# Designing a minibinder against an acidic site on a bacterial DUF4259 protein

A tyrosine on a surface loop stands out among the aspartates and glutamates that dominate this site. It belongs to the target, a bacterial DUF4259 domain-containing protein, possibly represented here by only one domain. The binder is a helical minibinder of 94 residues. All structures and binding outcomes described here are computational predictions, not measured results.

Target sequence: MGTWSVDAFGNDDAADWVIELTKSDDLSLVEAAINGVSAESDYLDAADAAIALAAIEVIARLNGNWGDRNAYTEPVDDWVAQVNVQPEPTLLAQARAAIDRILSEDSEMLELWQDSGDYEDWLGSVENLRSRIGE

Starting binder sequence: SEDKKQLLALGFQLRAILDAQGDREGAAALKEMKKLMHAVLKGKLDDRDPAVVAQRRAIRAKVGPHVEGSPEARELHRQIWAKFDEMVAKLRAQ

Backbone model:
Amino acid sequence: MGTWSVDAFGNDDAADWVIELTKSDDLSLVEAAINGVSAESDYLDAADAAIALAAIEVIARLNGNWGDRNAYTEPVDDWVAQVNVQPEPTLLAQARAAIDRILSEDSEMLELWQDSGDYEDWLGSVENLRSRIGE
Amino acid sequence: SEDKKQLLALGFQLRAILDAQGDREGAAALKEMKKLMHAVLKGKLDDRDPAVVAQRRAIRAKVGPHVEGSPEARELHRQIWAKFDEMVAKLRAQ
């Protein structure tokens, strides 16, 4: 799991996933990450949730709704600019469903943040991301 | 609950050790273990069902080899099962 952070790219799971993303030239990894989370009816692992949040951040940036831009987001921002594909409405709907799943019962990431002193900050970052992919 | 917080913290620590070792099989086995424990603690599975007893034994055996190379990982694995058993006993007493 590595170091925890309230933003989508501030953890080892997301960072490892970004390395794989930068080797691709389409949305297949983004779609797989999002669909895996929204389809999980049992217990959603925090690592899977972290990867999904990173994938959703990529969608927001492809849609022109940037979050923080810094040295840590640079590989993602370069990839977004290179691929420059508009996410389809169905992918945006799946991204919203994945956020709902992460914030629902039987979500390890929700449980970990609820027990931390940073829950409200984390929740705020997730709700900010939700707003940037559209409602 | 305090018991749930402790169980989650132990699992987080063990996962971090397995990740630092690059042990993807161990991390996957731990994920399976967390799913089983969650299902039992939520009442979705009966801890006394022979099939569930067999699953617990199988998952513990699957994780075991991945923690043997680290005294800290072995202890965390033991503590996770001990905490889980304690929580199950408390559910039975209610």
């Amino acid at each position: 799991m590595g170091t925890w952070s309230v933003d989508a790219f501030g953890n080892d799971d997301a960072a490892d996933w970004v390395i794989e993303l930068t080797k691709s030239d389409d949305l297949s990894l983004v779609e797989a990450a999002i669909n895996g989370v929204s389809a999980e009816s049992d217990y959603l692992d925090a690592a899977d949730a972290a990867i999904a949040l990173a994938a959703i951040e990529v969608i927001a940036r492809l849609n022109g709704n940037w979050g923080d831009r810094n040295a840590y987001t640079e590989p993602v921002d370069d990839w977004v600019a290179q691929v420059n594909v508009q996410p389809e409405p169905t992918l945006l709907a799946q991204a919203r469903a994945a956020i709902d799943r992460i914030l629902s019962e039987d979500s390890e990431m929700l449980e970990l943040w609820q027990d931390s002193g940073d829950y409200e900050d984390w929740l705020g970052s997730v709700e900010n991301l939700r707003s940037r992919i559209g409602e | 609950s305090e018991d749930k917080k402790q169980l989650l913290a132990l699992g987080f620590q063990l996962r971090a050790i397995l990740d630092a070792q690059g042990d993807r099989e161990g991390a996957a086995a731990l994920k399976e273990m967390k799913k089983l424990m969650h299902a039992v603690l939520k009442g979705k599975l009966d801890d006394r069902d022979p099939a569930v007893v067999a699953q617990r034994r199988a998952i513990r055996a699957k994780v075991g080899p991945h923690v043997e190379g680290s005294p800290e990982a072995r202890e965390l694995h033991r503590q996770i099962w001990a905490k889980f058993d304690e929580m199950v006993a408390k559910l039975r007493a209610q």

The binder faces the target with its first two helices and an adjoining loop, placing mostly basic side chains against the acids around target Tyr43. Each trial makes substitutions in the working design, the best binder sequence so far, and is judged against it.

## Trial 1. Leu8→Phe/Lys31→Phe

Binder Leu8, in helix 1, rests against target Glu108 and Leu112, while Lys31, in helix 2, lies against target Asp45 and forms a salt bridge with Asp48. With phenylalanine at both positions, the design is far less likely to bind, by the model, and is set aside. No reliable bound arrangement emerges. Crowding at position 8 and lost charge at position 31 are both plausible causes.

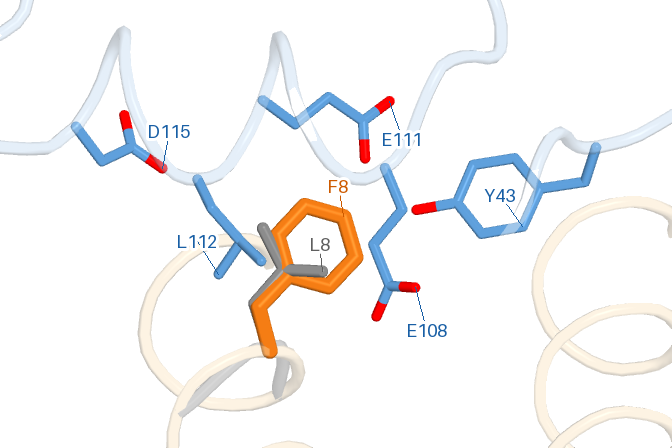
Leu8→Phe overlaid on the earlier design's pose, with the old side chain in gray, the new one in orange, and target residues including Glu108 and Leu112 in blue. Here and below, any dashes link polar atoms that lie close in one sampled model; only those that persist from model to model count as bonds in the text.

## Trial 2. Phe12→Arg

The ring of binder Phe12, in helix 1, contacts target Trp4. Arginine here gives a better predicted binder, which becomes the working design. Arg12 leans on target Leu112 instead and forms no salt bridge. A less bulky side chain that meets this leucine may suit the largely acidic surroundings better than an aromatic ring.

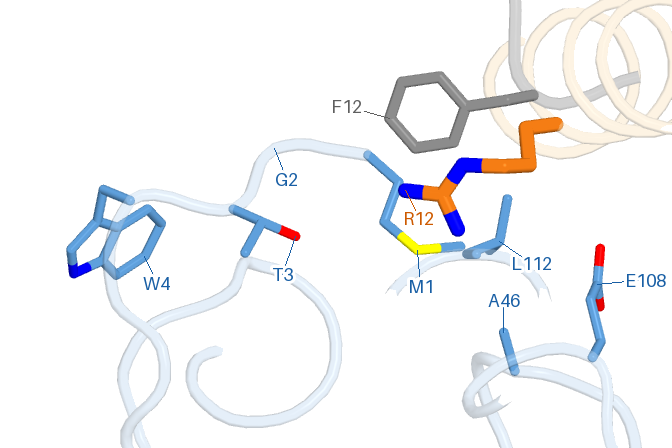
Phe12→Arg near target Trp4, Glu108 and Leu112.

## Trial 3. Gln6→Arg

Binder Gln6, in helix 1, has no lasting contact with the target. Changing it to arginine leaves predicted binding about the same, and glutamine stays. Arg6 finds no partner either, suggesting that extra positive charge does little when it is out of reach of the target's acids.

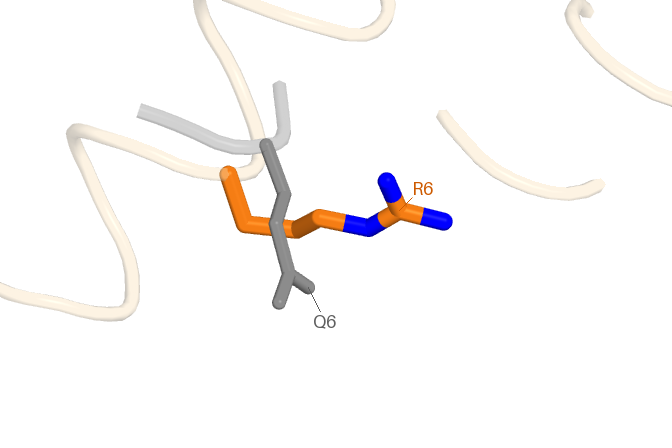
Gln6→Arg, with no target residue close enough to be drawn.

## Trial 4. Lys4→Glu

Near the start of helix 1, binder Lys4 forms a salt bridge with target Glu111. The modelled interaction gets much weaker with glutamate, so lysine is retained. Glu4 holds no stable contact with the target, probably because reversing the charge turns attraction to Glu111 into repulsion.

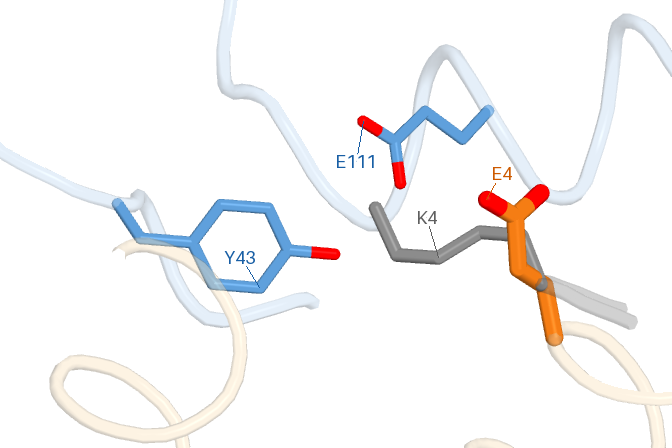
Lys4→Glu beside target Tyr43 and Glu111.

## Trial 5. Arg12→Met/Lys35→Ile

Binder Arg12 touches target Leu112, and Lys35, in helix 2, pairs with target Glu40. Making both hydrophobic is predicted to impair binding severely, and neither substitution is kept. Met12 contacts target Trp4 and Leu112, Ile35 meets Asp42, and binder Arg15 gains a salt bridge to Asp48. These contacts apparently cannot make up for the lost positive charges and the link to Glu40, though the blame cannot be divided between the substitutions.

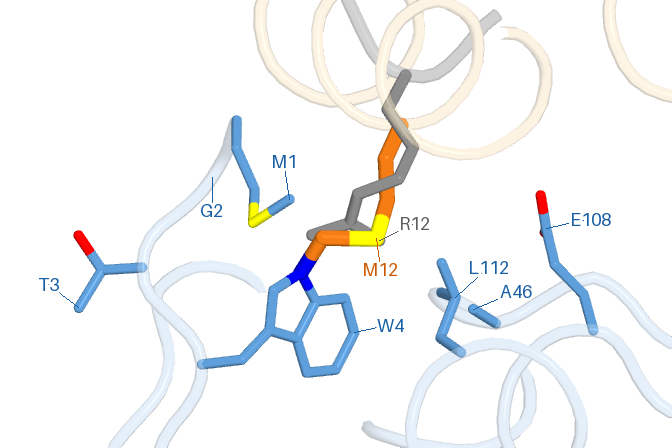
Arg12→Met near target Trp4 and Leu112.

## Trial 6. Lys35→Arg/Lys44→Arg

Binder Lys35 is salt-bridged to target Glu40, and Lys44, in the loop after helix 2, to target Asp106. The modelled interface improves when both become arginine, and both enter the working design. Arg35 keeps Glu40 and also lies against Asp42, Arg44 pairs with Glu105 as well as Asp106, and binder Lys34 settles against target Tyr43. Arginine's longer reach and broad guanidinium group probably suit these clustered acids, although either substitution could account for the gain.

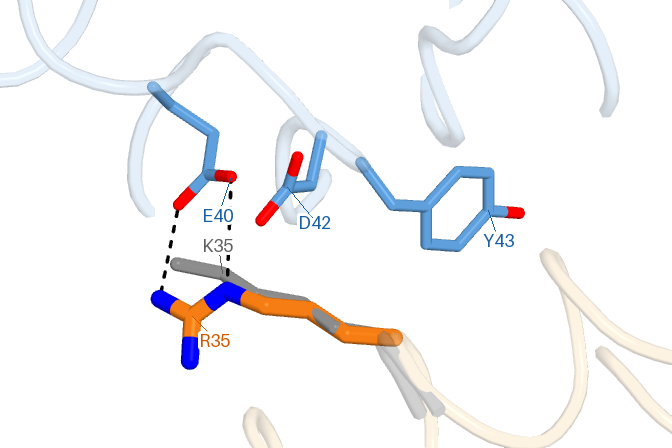
Lys35→Arg beside target Glu40, Asp42 and Tyr43.

## Trial 7. Arg35→Ala/Lys42→Arg

In helix 2, binder Arg35 engages target Glu40 and Asp42, while Lys42 pairs with target Glu105. The double variant is a poorer predicted binder and is dropped. Arg42 forms salt bridges with Glu105 and Asp106, but Ala35 only grazes target Asp42 and Tyr43. Losing the Glu40 pairing is the likelier cause, though Arg42 is not tested alone.

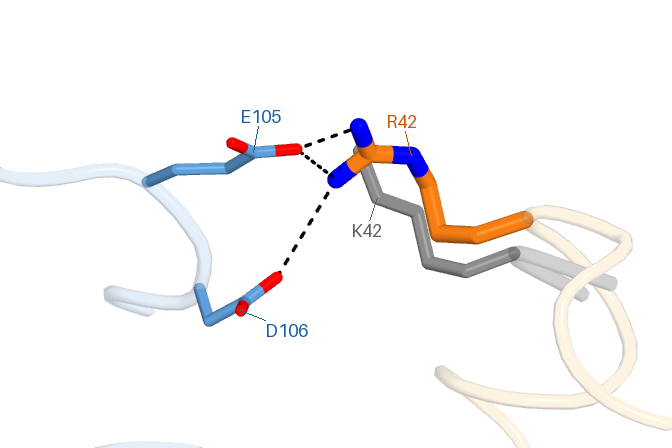
Lys42→Arg facing target Glu105 and Asp106.

## Trial 8. Lys5→Ser/Leu8→Met

In helix 1, binder Lys5 lies against target Asp115 without a salt bridge, and Leu8 contacts target Glu108 and Leu112. This pair of substitutions is predicted to improve binding and is carried forward. Ser5 hydrogen-bonds to Asp115, Met8 extends its packing to Glu111, and binder Lys4 gains a hydrogen bond to target Tyr43. A well-placed hydroxyl and a flexible, unbranched side chain may together seat the helix more snugly, even at the cost of a positive charge.

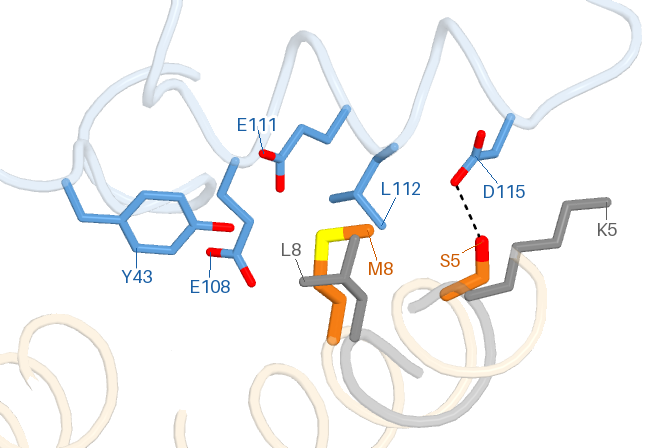
Lys5→Ser/Leu8→Met near target Glu108, Glu111, Leu112 and Asp115.

## Trial 9. Arg15→His

Binder Arg15, farther along helix 1, forms salt bridges with target Asp45 and Asp48. With histidine the modelled interaction is essentially unchanged, and arginine remains. His15 hydrogen-bonds to target Asp13 and touches Ala47, while binder Asp19 comes near the like charge of target Asp16. The new contacts seem to compensate for the lost salt bridges.

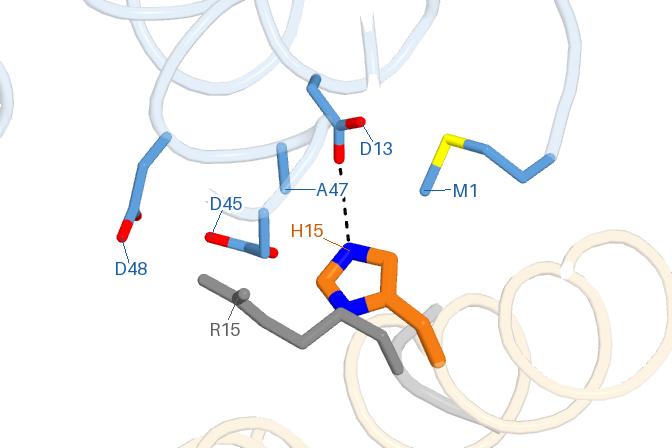
Arg15→His among target Asp13, Asp45, Ala47 and Asp48.

## Trial 10. Arg12→Val/Ala16→Val

Binder Arg12 rests on target Leu112, while Ala16, one helical turn away, has no persistent partner. The double valine variant is about as likely to bind, by the model, and is not adopted. Val12 preserves the Leu112 contact and Val16 brushes target Met1. Binder Arg15 gains a salt bridge to target Asp13 and Lys34 packs against Glu108, but Lys4 loses Tyr43 and Met8 loses Glu108. Position 12 therefore appears not to require a positive charge, at least in this combination.

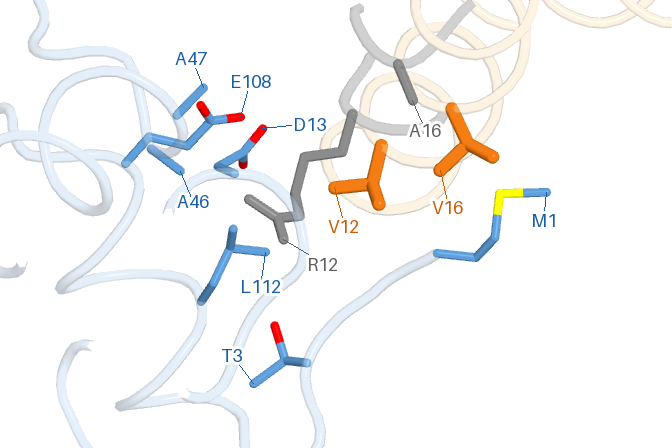
Arg12→Val/Ala16→Val near target Met1, Asp13 and Leu112.

## Trial 11. Arg15→Glu/Lys31→Arg

Binder Arg15 and Lys31 converge from different helices on target Asp45 and Asp48. On substituting both, the modelled interface deteriorates sharply, and the variant is discarded. Glu15 sits near the like-charged Asp45, and Arg31 still touches Asp45 but lacks the salt bridge to Asp48. Binder Lys4 and Lys34 lose their contacts with target Tyr43, as does Met8 with Glu108. Repulsion at position 15 is a likely contributor, but Arg31 may share the responsibility.

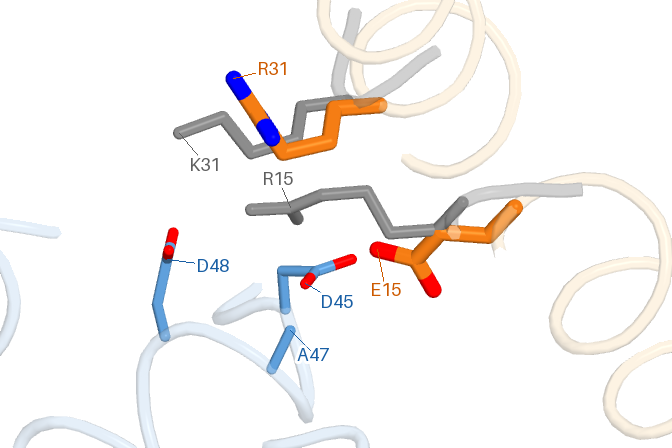
Arg15→Glu/Lys31→Arg beside target Asp45, Ala47 and Asp48.

## Trial 12. Ala16→Ile

Binder Ala16, in helix 1, makes no regular contact with the target. Isoleucine renders the design less likely to bind, by the model, so alanine stays. Ile16 gains no steady partner, while binder Arg12 leaves target Leu112 for a salt bridge with Asp13. The added bulk may disturb this neighbour, although the contacts do not clearly explain the decline.

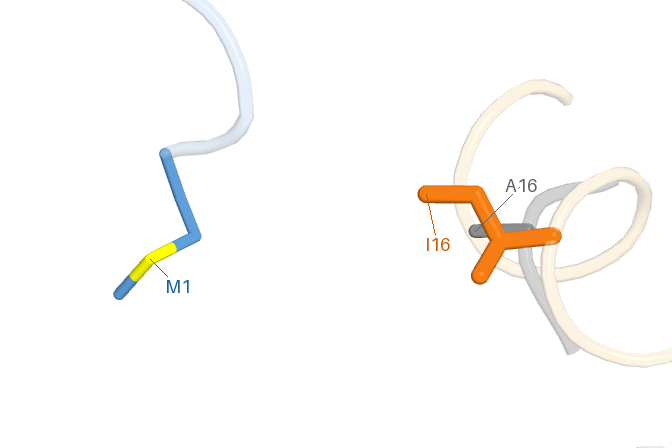
Ala16→Ile near target Met1.

## Trial 13. Lys4→Gln/Met8→Leu

Binder Lys4 bonds to target Tyr43 and Glu111, and Met8 fits against target Glu108, Glu111 and Leu112. The result of these substitutions is a much poorer predicted binder, which goes no further. Gln4 offers Glu111 only a hydrogen bond and loses Tyr43, while Leu8 no longer reaches Glu111. Together with trial 4, this suggests that position 4 needs its charge, though the return to leucine may also cost something.

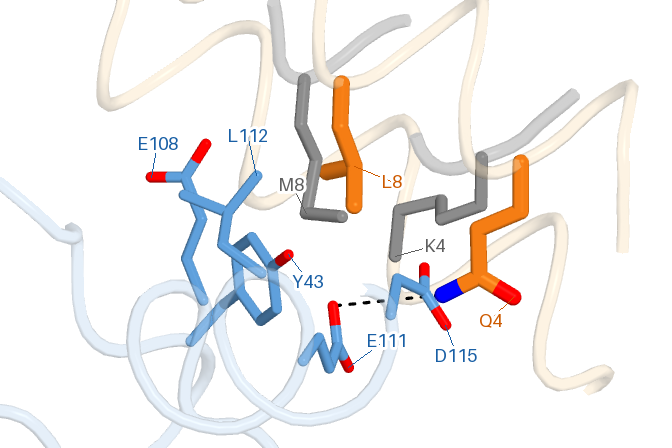
Lys4→Gln/Met8→Leu near target Tyr43, Glu108, Glu111 and Leu112.

## Trial 14. Lys34→Leu

From helix 2, binder Lys34 lies against target Tyr43 and forms salt bridges with Asp45 and Glu108. Leucine is predicted to impair binding greatly and is rejected. The model no longer places the binder with any confidence. Lysine probably suits this spot because its hydrocarbon stem can pack against the tyrosine while its amine links acids from separate parts of the target, a link leucine cannot make.

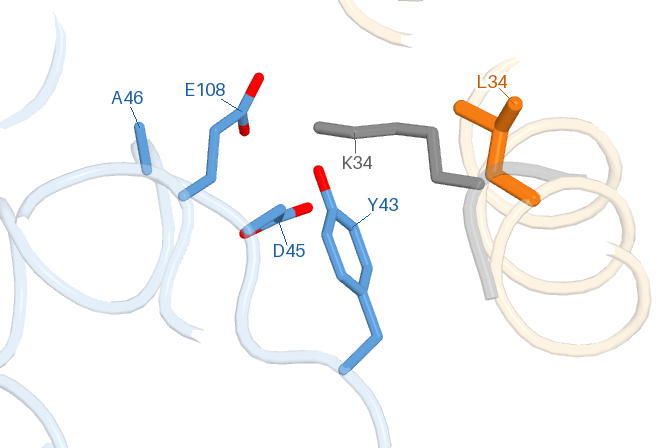
Lys34→Leu among target Tyr43, Asp45 and Glu108.

## Trial 15. Lys42→Ala

Toward the end of helix 2, binder Lys42 pairs with target Glu105. With alanine the design is far less likely to bind, by the model, so lysine is kept. Ala42 has no lasting target contact, and binder Lys4 loses its hydrogen bond to Tyr43. The salt bridge may help hold the binder in position beyond its own immediate surroundings.

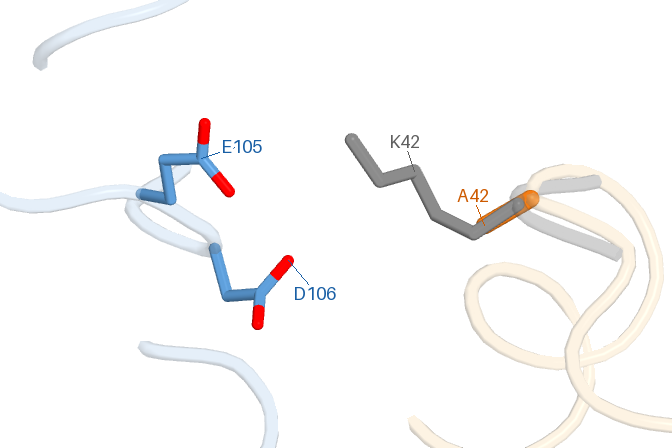
Lys42→Ala opposite target Glu105 and Asp106.

## Trial 16. His38→Met

Binder His38, in helix 2, nestles against target Tyr43 and Asp106 and hydrogen-bonds to the latter. Methionine makes the modelled interaction much weaker, and histidine is retained. Met38 keeps only the Tyr43 contact. Binder Lys42 switches from target Glu105 to Asp106 and Glu111, while Lys4 loses Tyr43 and Met8 loses Glu111. Histidine's combination of a flat ring and a hydrogen-bond donor seems to keep this region in register.

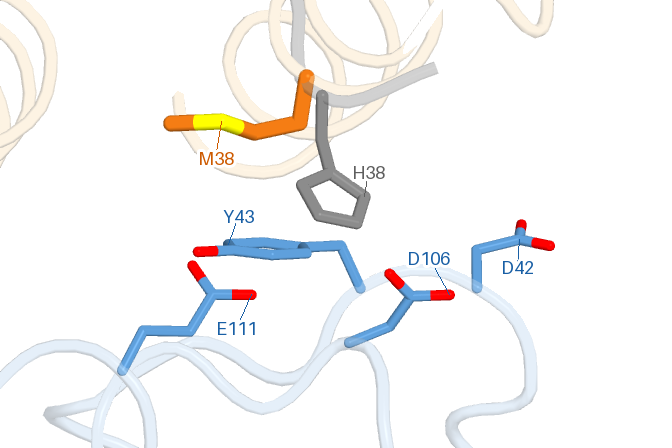
His38→Met near target Tyr43, Asp106 and Glu111.

## Trial 17. Lys4→Glu/Lys31→Glu

Binder Lys4 engages target Tyr43 and Glu111, and Lys31 engages target Asp45 and Asp48. Reversing both charges yields a far poorer predicted binder, and the working design stands. No dependable complex is predicted, probably because both glutamates would face acids. Glu4 was already very damaging alone in trial 4, so the separate cost of Glu31 is unknown.

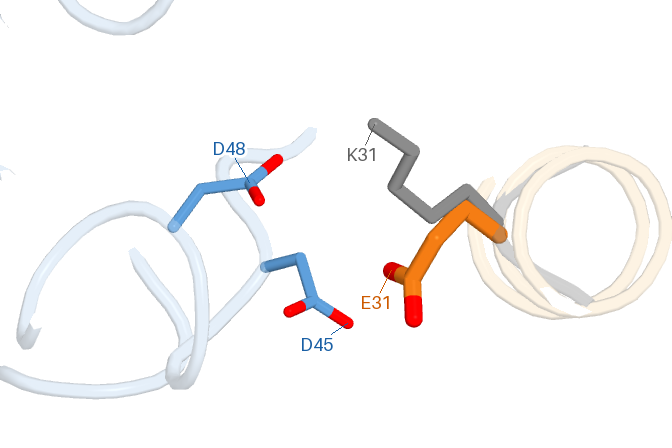
Lys31→Glu overlaid on the earlier design's pose, beside target Asp45 and Asp48.

## Trial 18. Ser1→Asn/Arg12→Glu

Binder Ser1, at the amino terminus, just brushes target Asp115, and Arg12 contacts target Leu112. The modelled interface deteriorates with these substitutions, and neither is taken up. Asn1 remains marginal, whereas Glu12 loses Leu112 and sits near target Asp13, Asp45 and Glu108. Binder Arg15 trades Asp45 for Asp13, and Lys34 loses Tyr43. Repulsion around Glu12 is the most plausible cause, although it is not isolated.

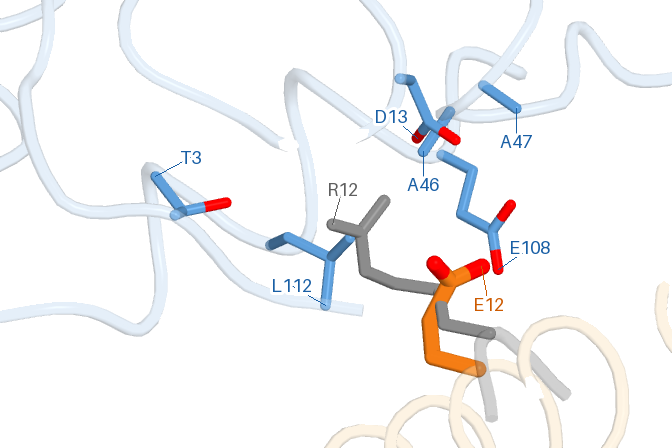
Arg12→Glu near target Asp13, Glu108 and Leu112.

## What the target wants from a binder

The best design overall is that of trial 8, carrying Lys5→Ser/Leu8→Met/Phe12→Arg/Lys35→Arg/Lys44→Arg. It is a far better predicted binder than the starting design, and its interface is modelled with confidence.

Final binder sequence: SEDKSQLMALGRQLRAILDAQGDREGAAALKEMKRLMHAVLKGRLDDRDPAVVAQRRAIRAKVGPHVEGSPEARELHRQIWAKFDEMVAKLRAQ

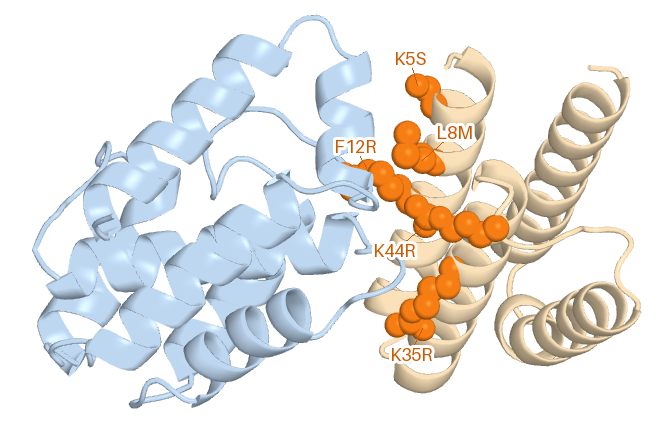
The final complex, with the target in pale blue, the binder in pale orange and the side chains that differ from the start as orange spheres.

The predictions favor positive side chains placed where they can pair with particular target acids. Single substitutions make the clearest case for binder Lys4 at target Glu111, Lys34 between Asp45 and Glu108, and Lys42 at Glu105. They also support His38, which packs against target Tyr43 and hydrogen-bonds to Asp106. Paired substitutions point, less directly, to Lys31 at target Asp48, Arg35 at Glu40, and Arg44 at Glu105 and Asp106.

Along helix 1, the model favors Ser5 and Met8 together, the hydroxyl meeting target Asp115 and the flexible chain covering Glu108, Glu111 and Leu112. Position 12 does well with arginine against target Leu112 and accepts valine alongside Val16, while position 15 takes arginine or histidine.

The predictions argue against acidic residues at binder position 4, and probably at 12, 15 and 31. They also disfavor phenylalanine at 12, isoleucine at 16, and nonpolar replacements for the charged or hydrogen-bonding side chains along the contact face of helix 2. Positive charge added away from the target, as at position 6, brings no predicted benefit.